Side-chain substitutions in a minibinder against a TOBE domain-containing protein

The target is a TOBE domain-containing protein from Lactobacillales.

Target sequence: GVIEQYDSPETIYRLPRTKFVAEFIGFENFFSVEKMEAGHYRTQTNQIVKTTNPEPNVTTTVATIRPEDIEIVSEPATNTVAGTVAVRTFLGKSYQYEVETALGTLLVNGTSEQLYETNKTIHLAFPAEKLVILEK

Starting binder: SEELVERFVERFASDPEAVELFGQNTVAAIEKVIEIFRERAREFLREVGIEPDEKLVKKLARRGVRRMFEEAMQ

This is the structural model for those sequences.
Amino acid sequence: GVIEQYDSPETIYRLPRTKFVAEFIGFENFFSVEKMEAGHYRTQTNQIVKTTNPEPNVTTTVATIRPEDIEIVSEPATNTVAGTVAVRTFLGKSYQYEVETALGTLLVNGTSEQLYETNKTIHLAFPAEKLVILEK
Amino acid sequence: SEELVERFVERFASDPEAVELFGQNTVAAIEKVIEIFRERAREFLREVGIEPDEKLVKKLARRGVRRMFEEAMQ
């Protein structure tokens, strides 16, 4: 049986505890990570990503982040991933990009005020307060 | 279609069993809510003559769950 854990709707929405729940509340990006030390995880391409969110008590985990929480940045930095824009989809008031990266295809939202063309290389940042770590 | 999704959400986002479970404020209850919406999506699709493939079922269920969270947080 599962230990009953009492969380407000807002807490569950921001910090789902399982991939199952995360997939149903807007987390659409998942990539494998291994814990190096508190708050620091290594991706399958040996980059380090950080989180300030609660962490599971296992080392083999999955990082997840919503498309709207990924930041598109103009220059590479310590915690960025380079990727190539494969698809741009108009969502009405915003755009969603499918970005091919070494971590896999990531979904990233953007605004109409800054458009990125297909085949353009862009850099993606994962803000530590937005990156959530889940058990596999 | 988007019209189909909206019909589902309007009909089932207030499902009494789902609303009761959602109000328990536990992760286990939310997992049960997700399964209820998946079953309701399968029922709904069969009612309208559409074969309930799991991609479409998941899409409908996600939209229903999203509506419940949006209302609870507003």

Every structure and binding outcome here comes from computation, and none has been measured.

The first mutant carries p.Met73Leu, in the binder's fourth helix, where methionine rests against the target's Glu10 and Tyr13. What follows for predicted binding is no net effect. Leucine keeps both contacts and adds the target's Pro9, so either of these similarly sized nonpolar side chains seems to serve. The starting design remains the incumbent, the best so far and the basis for the next mutant.

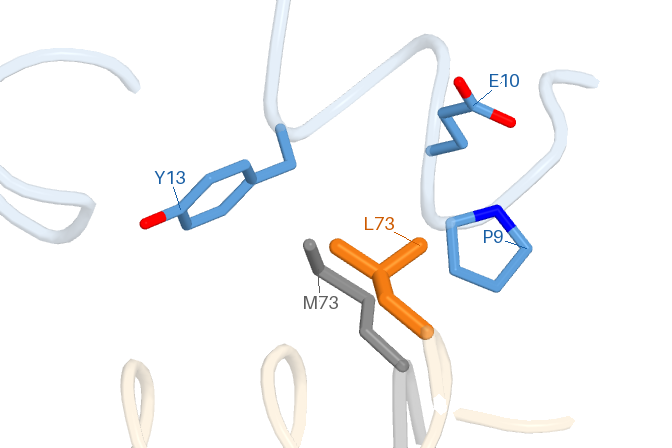
Close-up of p.Met73Leu, with the old side chain in gray, the new one in orange, and the target's Pro9, Glu10 and Tyr13 in blue. Only one of the repeated predictions is pictured each time, with dashes for its possible hydrogen bonds; the description keeps to bonds found in a majority of the models.

One helical turn away, p.Phe69Met replaces a ring that lies against the target's Pro9, Ile12, Tyr13 and Ile25. This mutant is predicted to perform worse than the incumbent. Methionine reaches only Tyr13 and Ile25, and the binder's Ala72 comes off Pro9. A slim, flexible chain probably cannot cover this hydrophobic patch as a broad ring does.

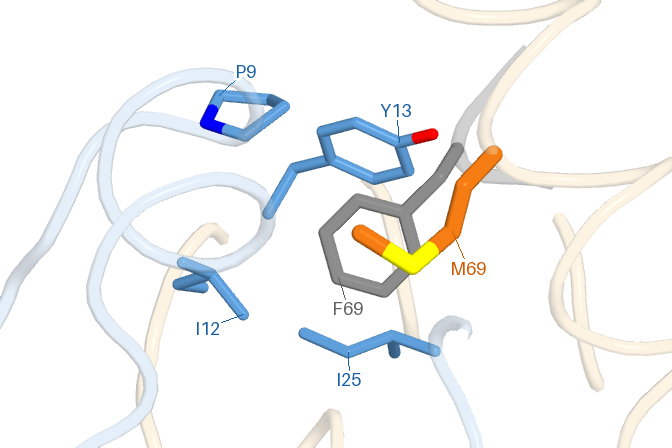
The substitution p.Phe69Met beside the target's Pro9, Ile12, Tyr13 and Ile25.

Next, p.Arg38Met in the third helix comes together with p.Arg62Lys in the fourth. Both arginines touch the target's Phe24, and Arg62 also makes a salt bridge with Glu28 and a hydrogen bond to the backbone of Glu23. The modelled hold on the target is tighter. Both new residues still touch Phe24, and lysine keeps the salt bridge but not the hydrogen bond. Methionine may be a better neighbor for an aromatic ring than a charged arginine, though neither substitution can be credited alone. The pair is carried forward.

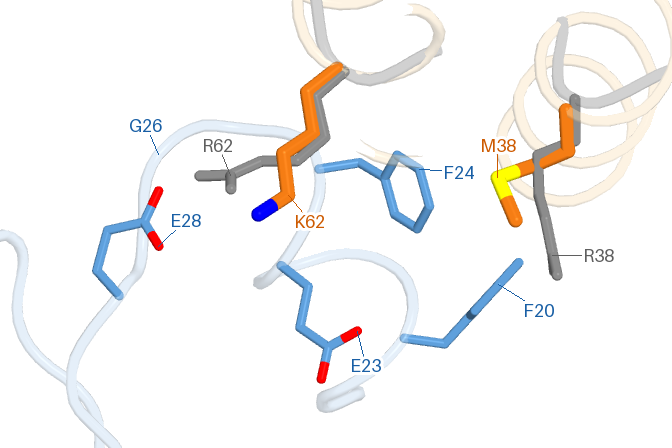
The substitutions p.Arg38Met and p.Arg62Lys with the target's Phe20, Glu23, Phe24, Gly26 and Glu28.

In the third helix, p.Glu31Phe changes a glutamate that leans on the target's Phe20 and Val21. The predicted result is impaired binding. Phenylalanine touches the same two residues, while elsewhere the binder's Arg66 comes close to both the target's Glu68 and its like-charged Arg66. The contacts offer no clear explanation, but hydrophobic neighbors evidently do not guarantee that a ring will help.

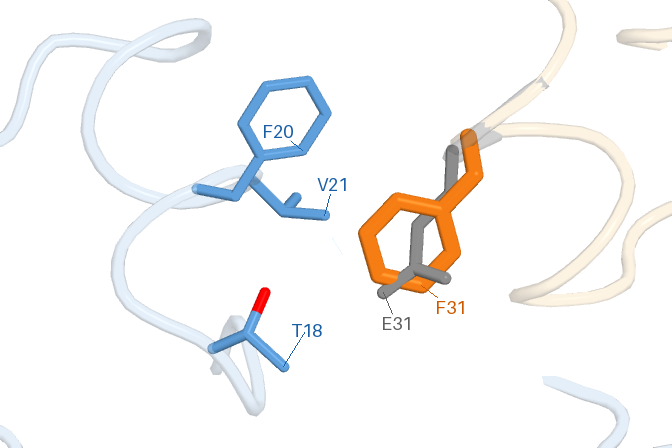
The substitution p.Glu31Phe near the target's Thr18, Phe20 and Val21.

Another mutant combines p.Lys62Val and p.Arg66Trp in the fourth helix. Lys62 touches the target's Phe24 and pairs with Glu28, whereas the binder's Arg66 has no consistent partner. In the prediction, this variant does far worse than the incumbent. Valine keeps Phe24 but cannot form the salt bridge, and tryptophan settles against the target's Ile25 and Gly26. The lost charge pair, valine's poor fit to helices or tryptophan's bulk could each be responsible.

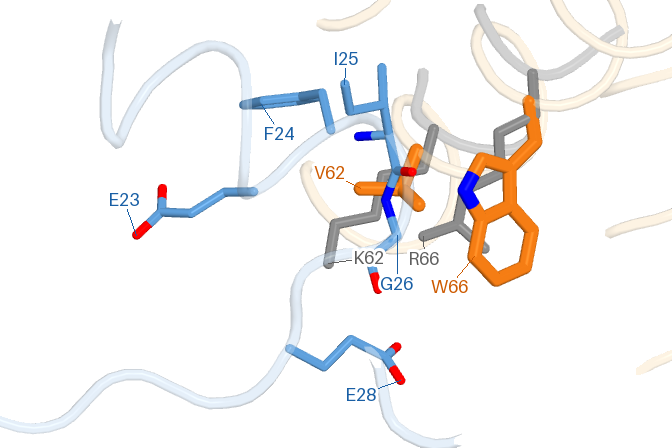
The substitutions p.Lys62Val and p.Arg66Trp with the target's Glu23, Phe24, Ile25, Gly26 and Glu28.

With p.Val27Tyr, early in the third helix, the residue replaced only grazes the target's Gln5, Asp7, Ile12 and Arg17. The computed grip on the target tightens. Tyrosine lies against Asp7, Ile12, Leu15, Pro16 and Arg17, and hydrogen-bonds to the backbone of Leu15. The longer side chain appears to fill space along a target loop that valine could hardly reach. This mutant becomes the incumbent.

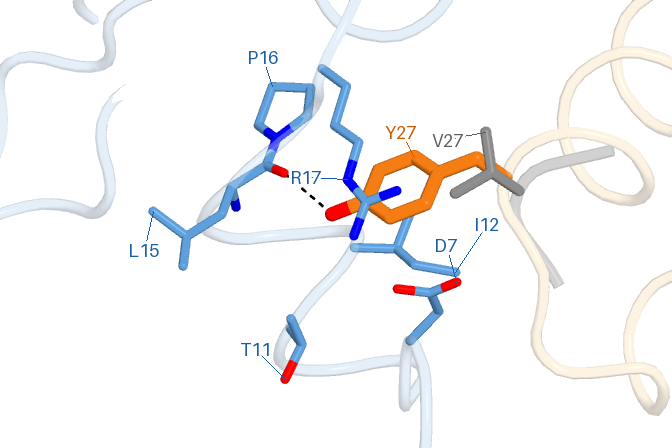
The substitution p.Val27Tyr among the target's Asp7, Thr11, Ile12, Leu15, Pro16 and Arg17.

Back in the fourth helix, p.Val65Asn alters a valine that just brushes the target's Phe24 and Ile25. What follows is a predicted weakening of binding. Asparagine gains a hydrogen bond to the backbone of Phe24, but the binder's Lys58 loses its contact with that residue. One new bond probably does not repay the cost of taking an amide out of water and placing it in nonpolar surroundings.

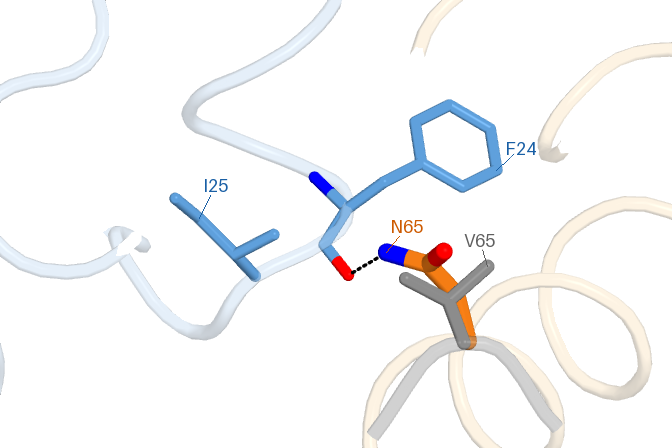
The substitution p.Val65Asn next to the target's Phe24 and Ile25.

The substitution p.Phe69Asn puts the same amide in place of the ring that spans the target's Pro9, Ile12, Tyr13 and Ile25. Against the target, this mutant is expected to fare far worse than the incumbent. Asparagine touches and hydrogen-bonds to Tyr13 alone, and the binder's Tyr27 shifts away from Asp7 and Leu15. Leaving most of the hydrophobic patch uncovered is the likely cost.

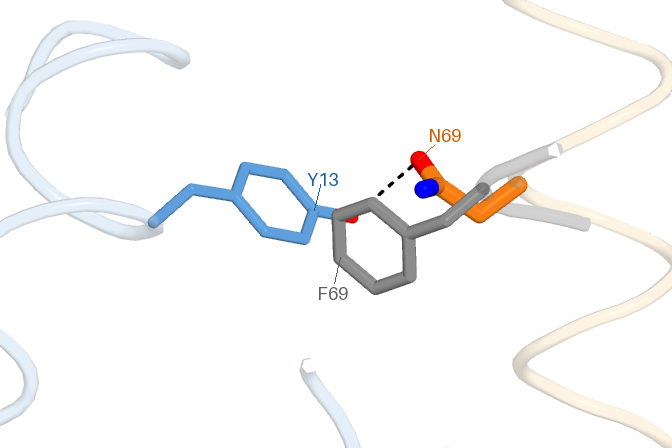
The substitution p.Phe69Asn by the target's Tyr13, with the old binder laid onto the new pose.

Then p.Tyr27Phe removes the hydroxyl from the tyrosine that touches the target's Asp7, Ile12, Leu15, Pro16 and Arg17 and bonds to the Leu15 backbone. The predicted hold is neither tighter nor looser. Phenylalanine sits against Pro16, Arg17, Thr18 and Val21, and the binder's Asn25 gains a hydrogen bond to the target's Tyr6. This suggests that the ring supplies much of the benefit at this stage. The incumbent keeps its tyrosine.

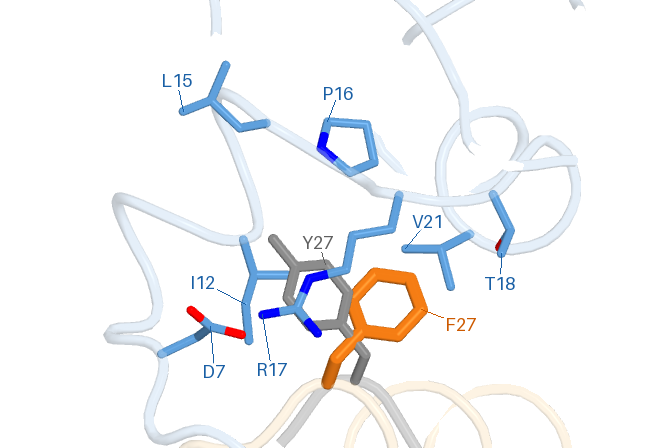
The substitution p.Tyr27Phe with the target's Asp7, Ile12, Leu15, Pro16, Arg17, Thr18 and Val21.

In p.Phe69Ser, serine takes over from the ring covering the target's Pro9, Ile12, Tyr13 and Ile25. The computed consequence is a large loss of binding. Serine makes only glancing contact with Tyr13, and the binder's Ala72 and Glu31 lose the target's Pro9 and Phe20, respectively. As with asparagine, a small polar residue seems to leave a gap that shifts elsewhere cannot make up for.

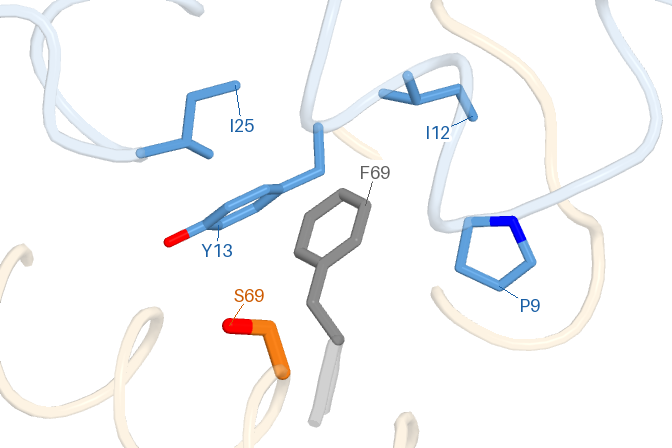
The substitution p.Phe69Ser facing the target's Pro9, Ile12, Tyr13 and Ile25.

The next mutant, p.Ile50Glu, changes a binder loop residue with no lasting contact to the target. It is predicted to outperform the incumbent. Glutamate makes no such contact either, but the binder's Tyr27 gives up Asp7 and Leu15 and now hydrogen-bonds to the backbone of the target's Arg17 and to both backbone and side chain of Thr18. Any effect is presumably indirect, perhaps through the loop's shape or the binder's charge, and the contacts do not reveal how it arises. Glu50 is carried forward.

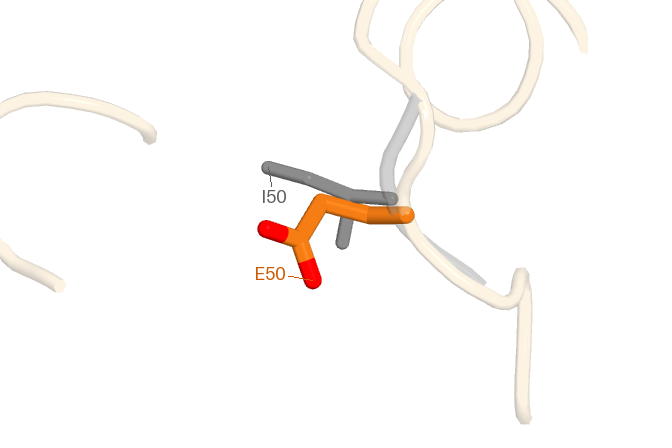
Close-up of p.Ile50Glu, with no target residue near enough to be drawn.

On this new incumbent, p.Phe69Met is tried again, with the phenylalanine still touching the target's Pro9, Ile12, Tyr13 and Ile25. The modelled hold is looser. Methionine once more misses Pro9 and Ile12. The binder's Gln24, Asn25 and Thr26 pick up contacts with the target's Gln5 and Tyr6, but these apparently do not compensate for the missing ring.

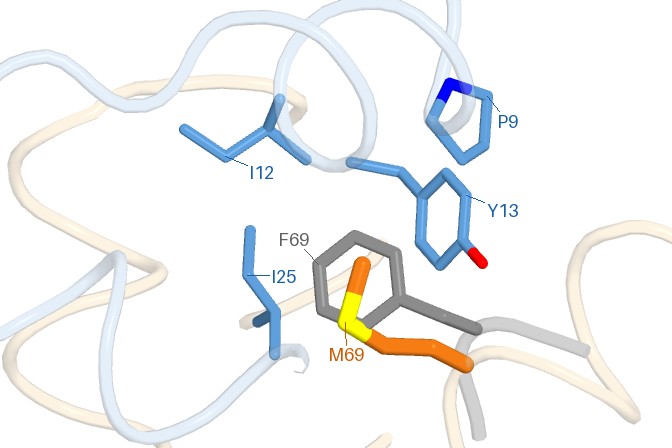
The substitution p.Phe69Met in the Glu50 binder, with the target's Pro9, Ile12, Tyr13 and Ile25.

With p.Phe69Trp, a larger ring replaces the phenylalanine on those same four target residues. The predicted effect on binding is impairment. Tryptophan retains all four contacts and adds a hydrogen bond to the backbone of Pro9, yet the binder's Ala72 loses Pro9 and its Met73 loses Glu10 and Tyr13. The extra bulk may prop the end of the helix away from the target.

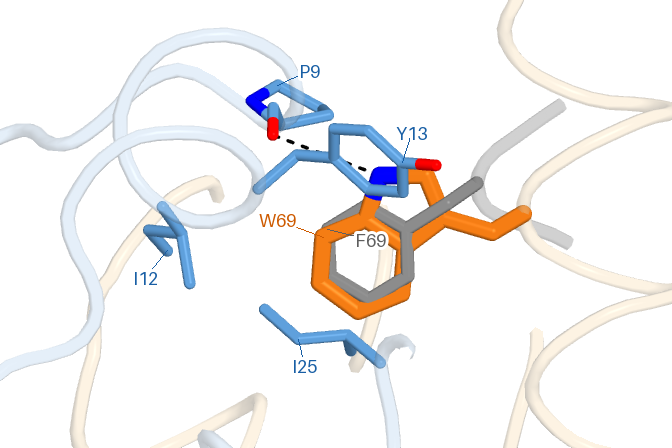
The substitution p.Phe69Trp against the target's Pro9, Ile12, Tyr13 and Ile25.

The substitution p.Met73Leu also returns, again replacing a methionine in contact with the target's Glu10 and Tyr13. The variant is computed to be on par with the incumbent. Leucine keeps both partners and reaches Pro9, while the binder's Ala72 lets go of Pro9, which looks like an even trade. Methionine stays.

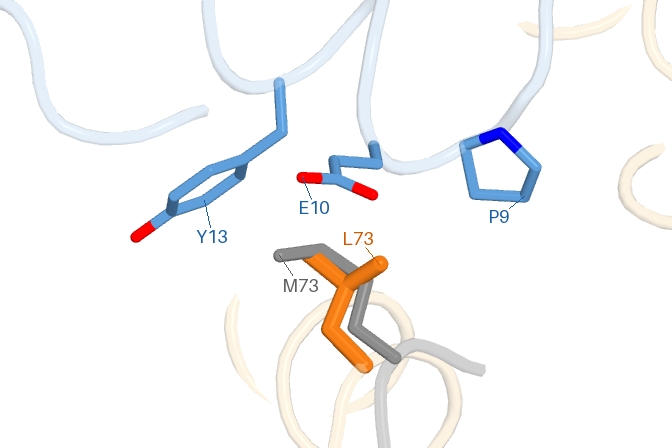
The substitution p.Met73Leu in the Glu50 binder, with the target's Pro9, Glu10 and Tyr13.

In a binder loop, p.Ser14Asn swaps a serine that has no regular contact with the target. The expected hold is essentially unchanged. Asparagine finds no partner either, as might be expected when one small polar residue replaces another away from the interface. The incumbent stands.

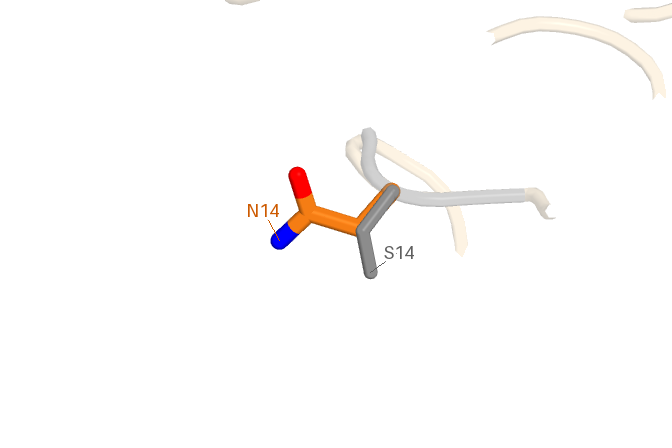
Close-up of p.Ser14Asn, with no target residue close enough to show.

The mutant p.Tyr27Trp replaces a tyrosine that now touches the target's Ile12, Pro16, Arg17 and Val21 and hydrogen-bonds to Arg17 and Thr18. What follows, in the prediction, is weaker binding. Tryptophan keeps the packing partners but none of the hydrogen bonds. Since phenylalanine was tolerated without a hydroxyl, albeit before p.Ile50Glu, the larger ring's fit may matter as well as the lost bonds.

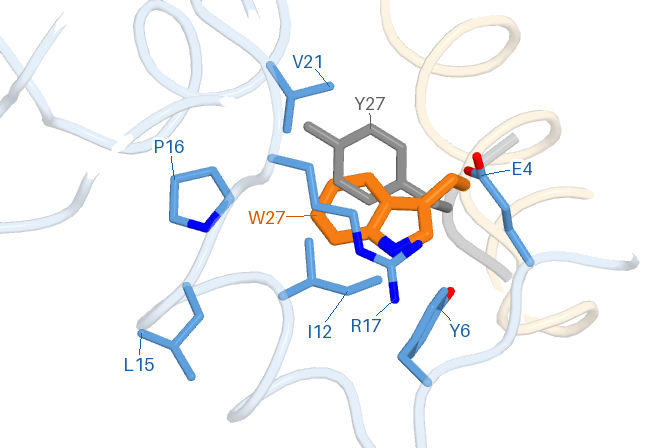
The substitution p.Tyr27Trp with the target's Glu4, Tyr6, Ile12, Leu15, Pro16, Arg17 and Val21.

The best design overall therefore carries p.Val27Tyr, p.Arg38Met, p.Ile50Glu and p.Arg62Lys. Its interface is modelled with confidence, and it is predicted to bind far better than the starting design.

Final binder: SEELVERFVERFASDPEAVELFGQNTYAAIEKVIEIFMERAREFLREVGEEPDEKLVKKLAKRGVRRMFEEAMQ

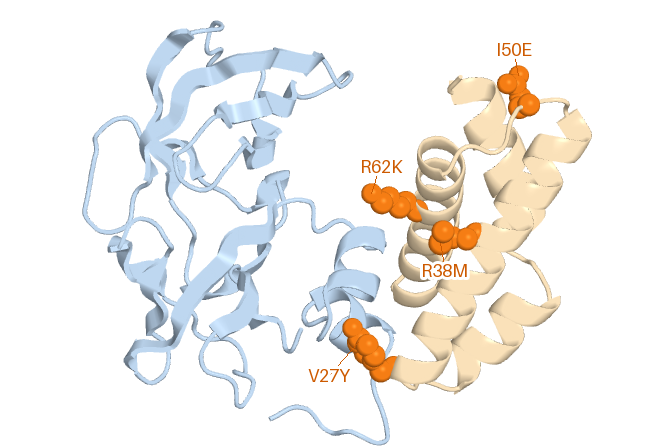
The whole final complex, with the target in pale blue, the binder in pale orange and the side chains that differ from the start as orange spheres.

For this target, the predictions favor two well-fitted aromatic rings on the binder. Position 69 wants phenylalanine over the target's Pro9, Ile12, Tyr13 and Ile25, flanked by Ala72 and either methionine or leucine at 73. Position 27 wants tyrosine along the target's Pro16 to Thr18 loop, with phenylalanine a plausible alternative.

Between them, the target's Phe20, Val21 and Phe24 meet the binder's Ile34, and Phe24 is further surrounded by Met38, Ala61 and the stems of Lys58 and Lys62. Lys58 pairs with the target's Glu23. Met38 and Lys62 are supported only as a pair, and the Lys62 salt bridge to Glu28 does not persist in the final model. Away from the interface, glutamate is favored over isoleucine at 50.

The predictions argue against methionine and especially small polar residues at 69, tryptophan at 27 or 69, asparagine at 65, phenylalanine at 31, and valine at 62 combined with tryptophan at 66. They favor nonpolar side chains sized to their patch over an extra hydrogen bond gained at the expense of packing.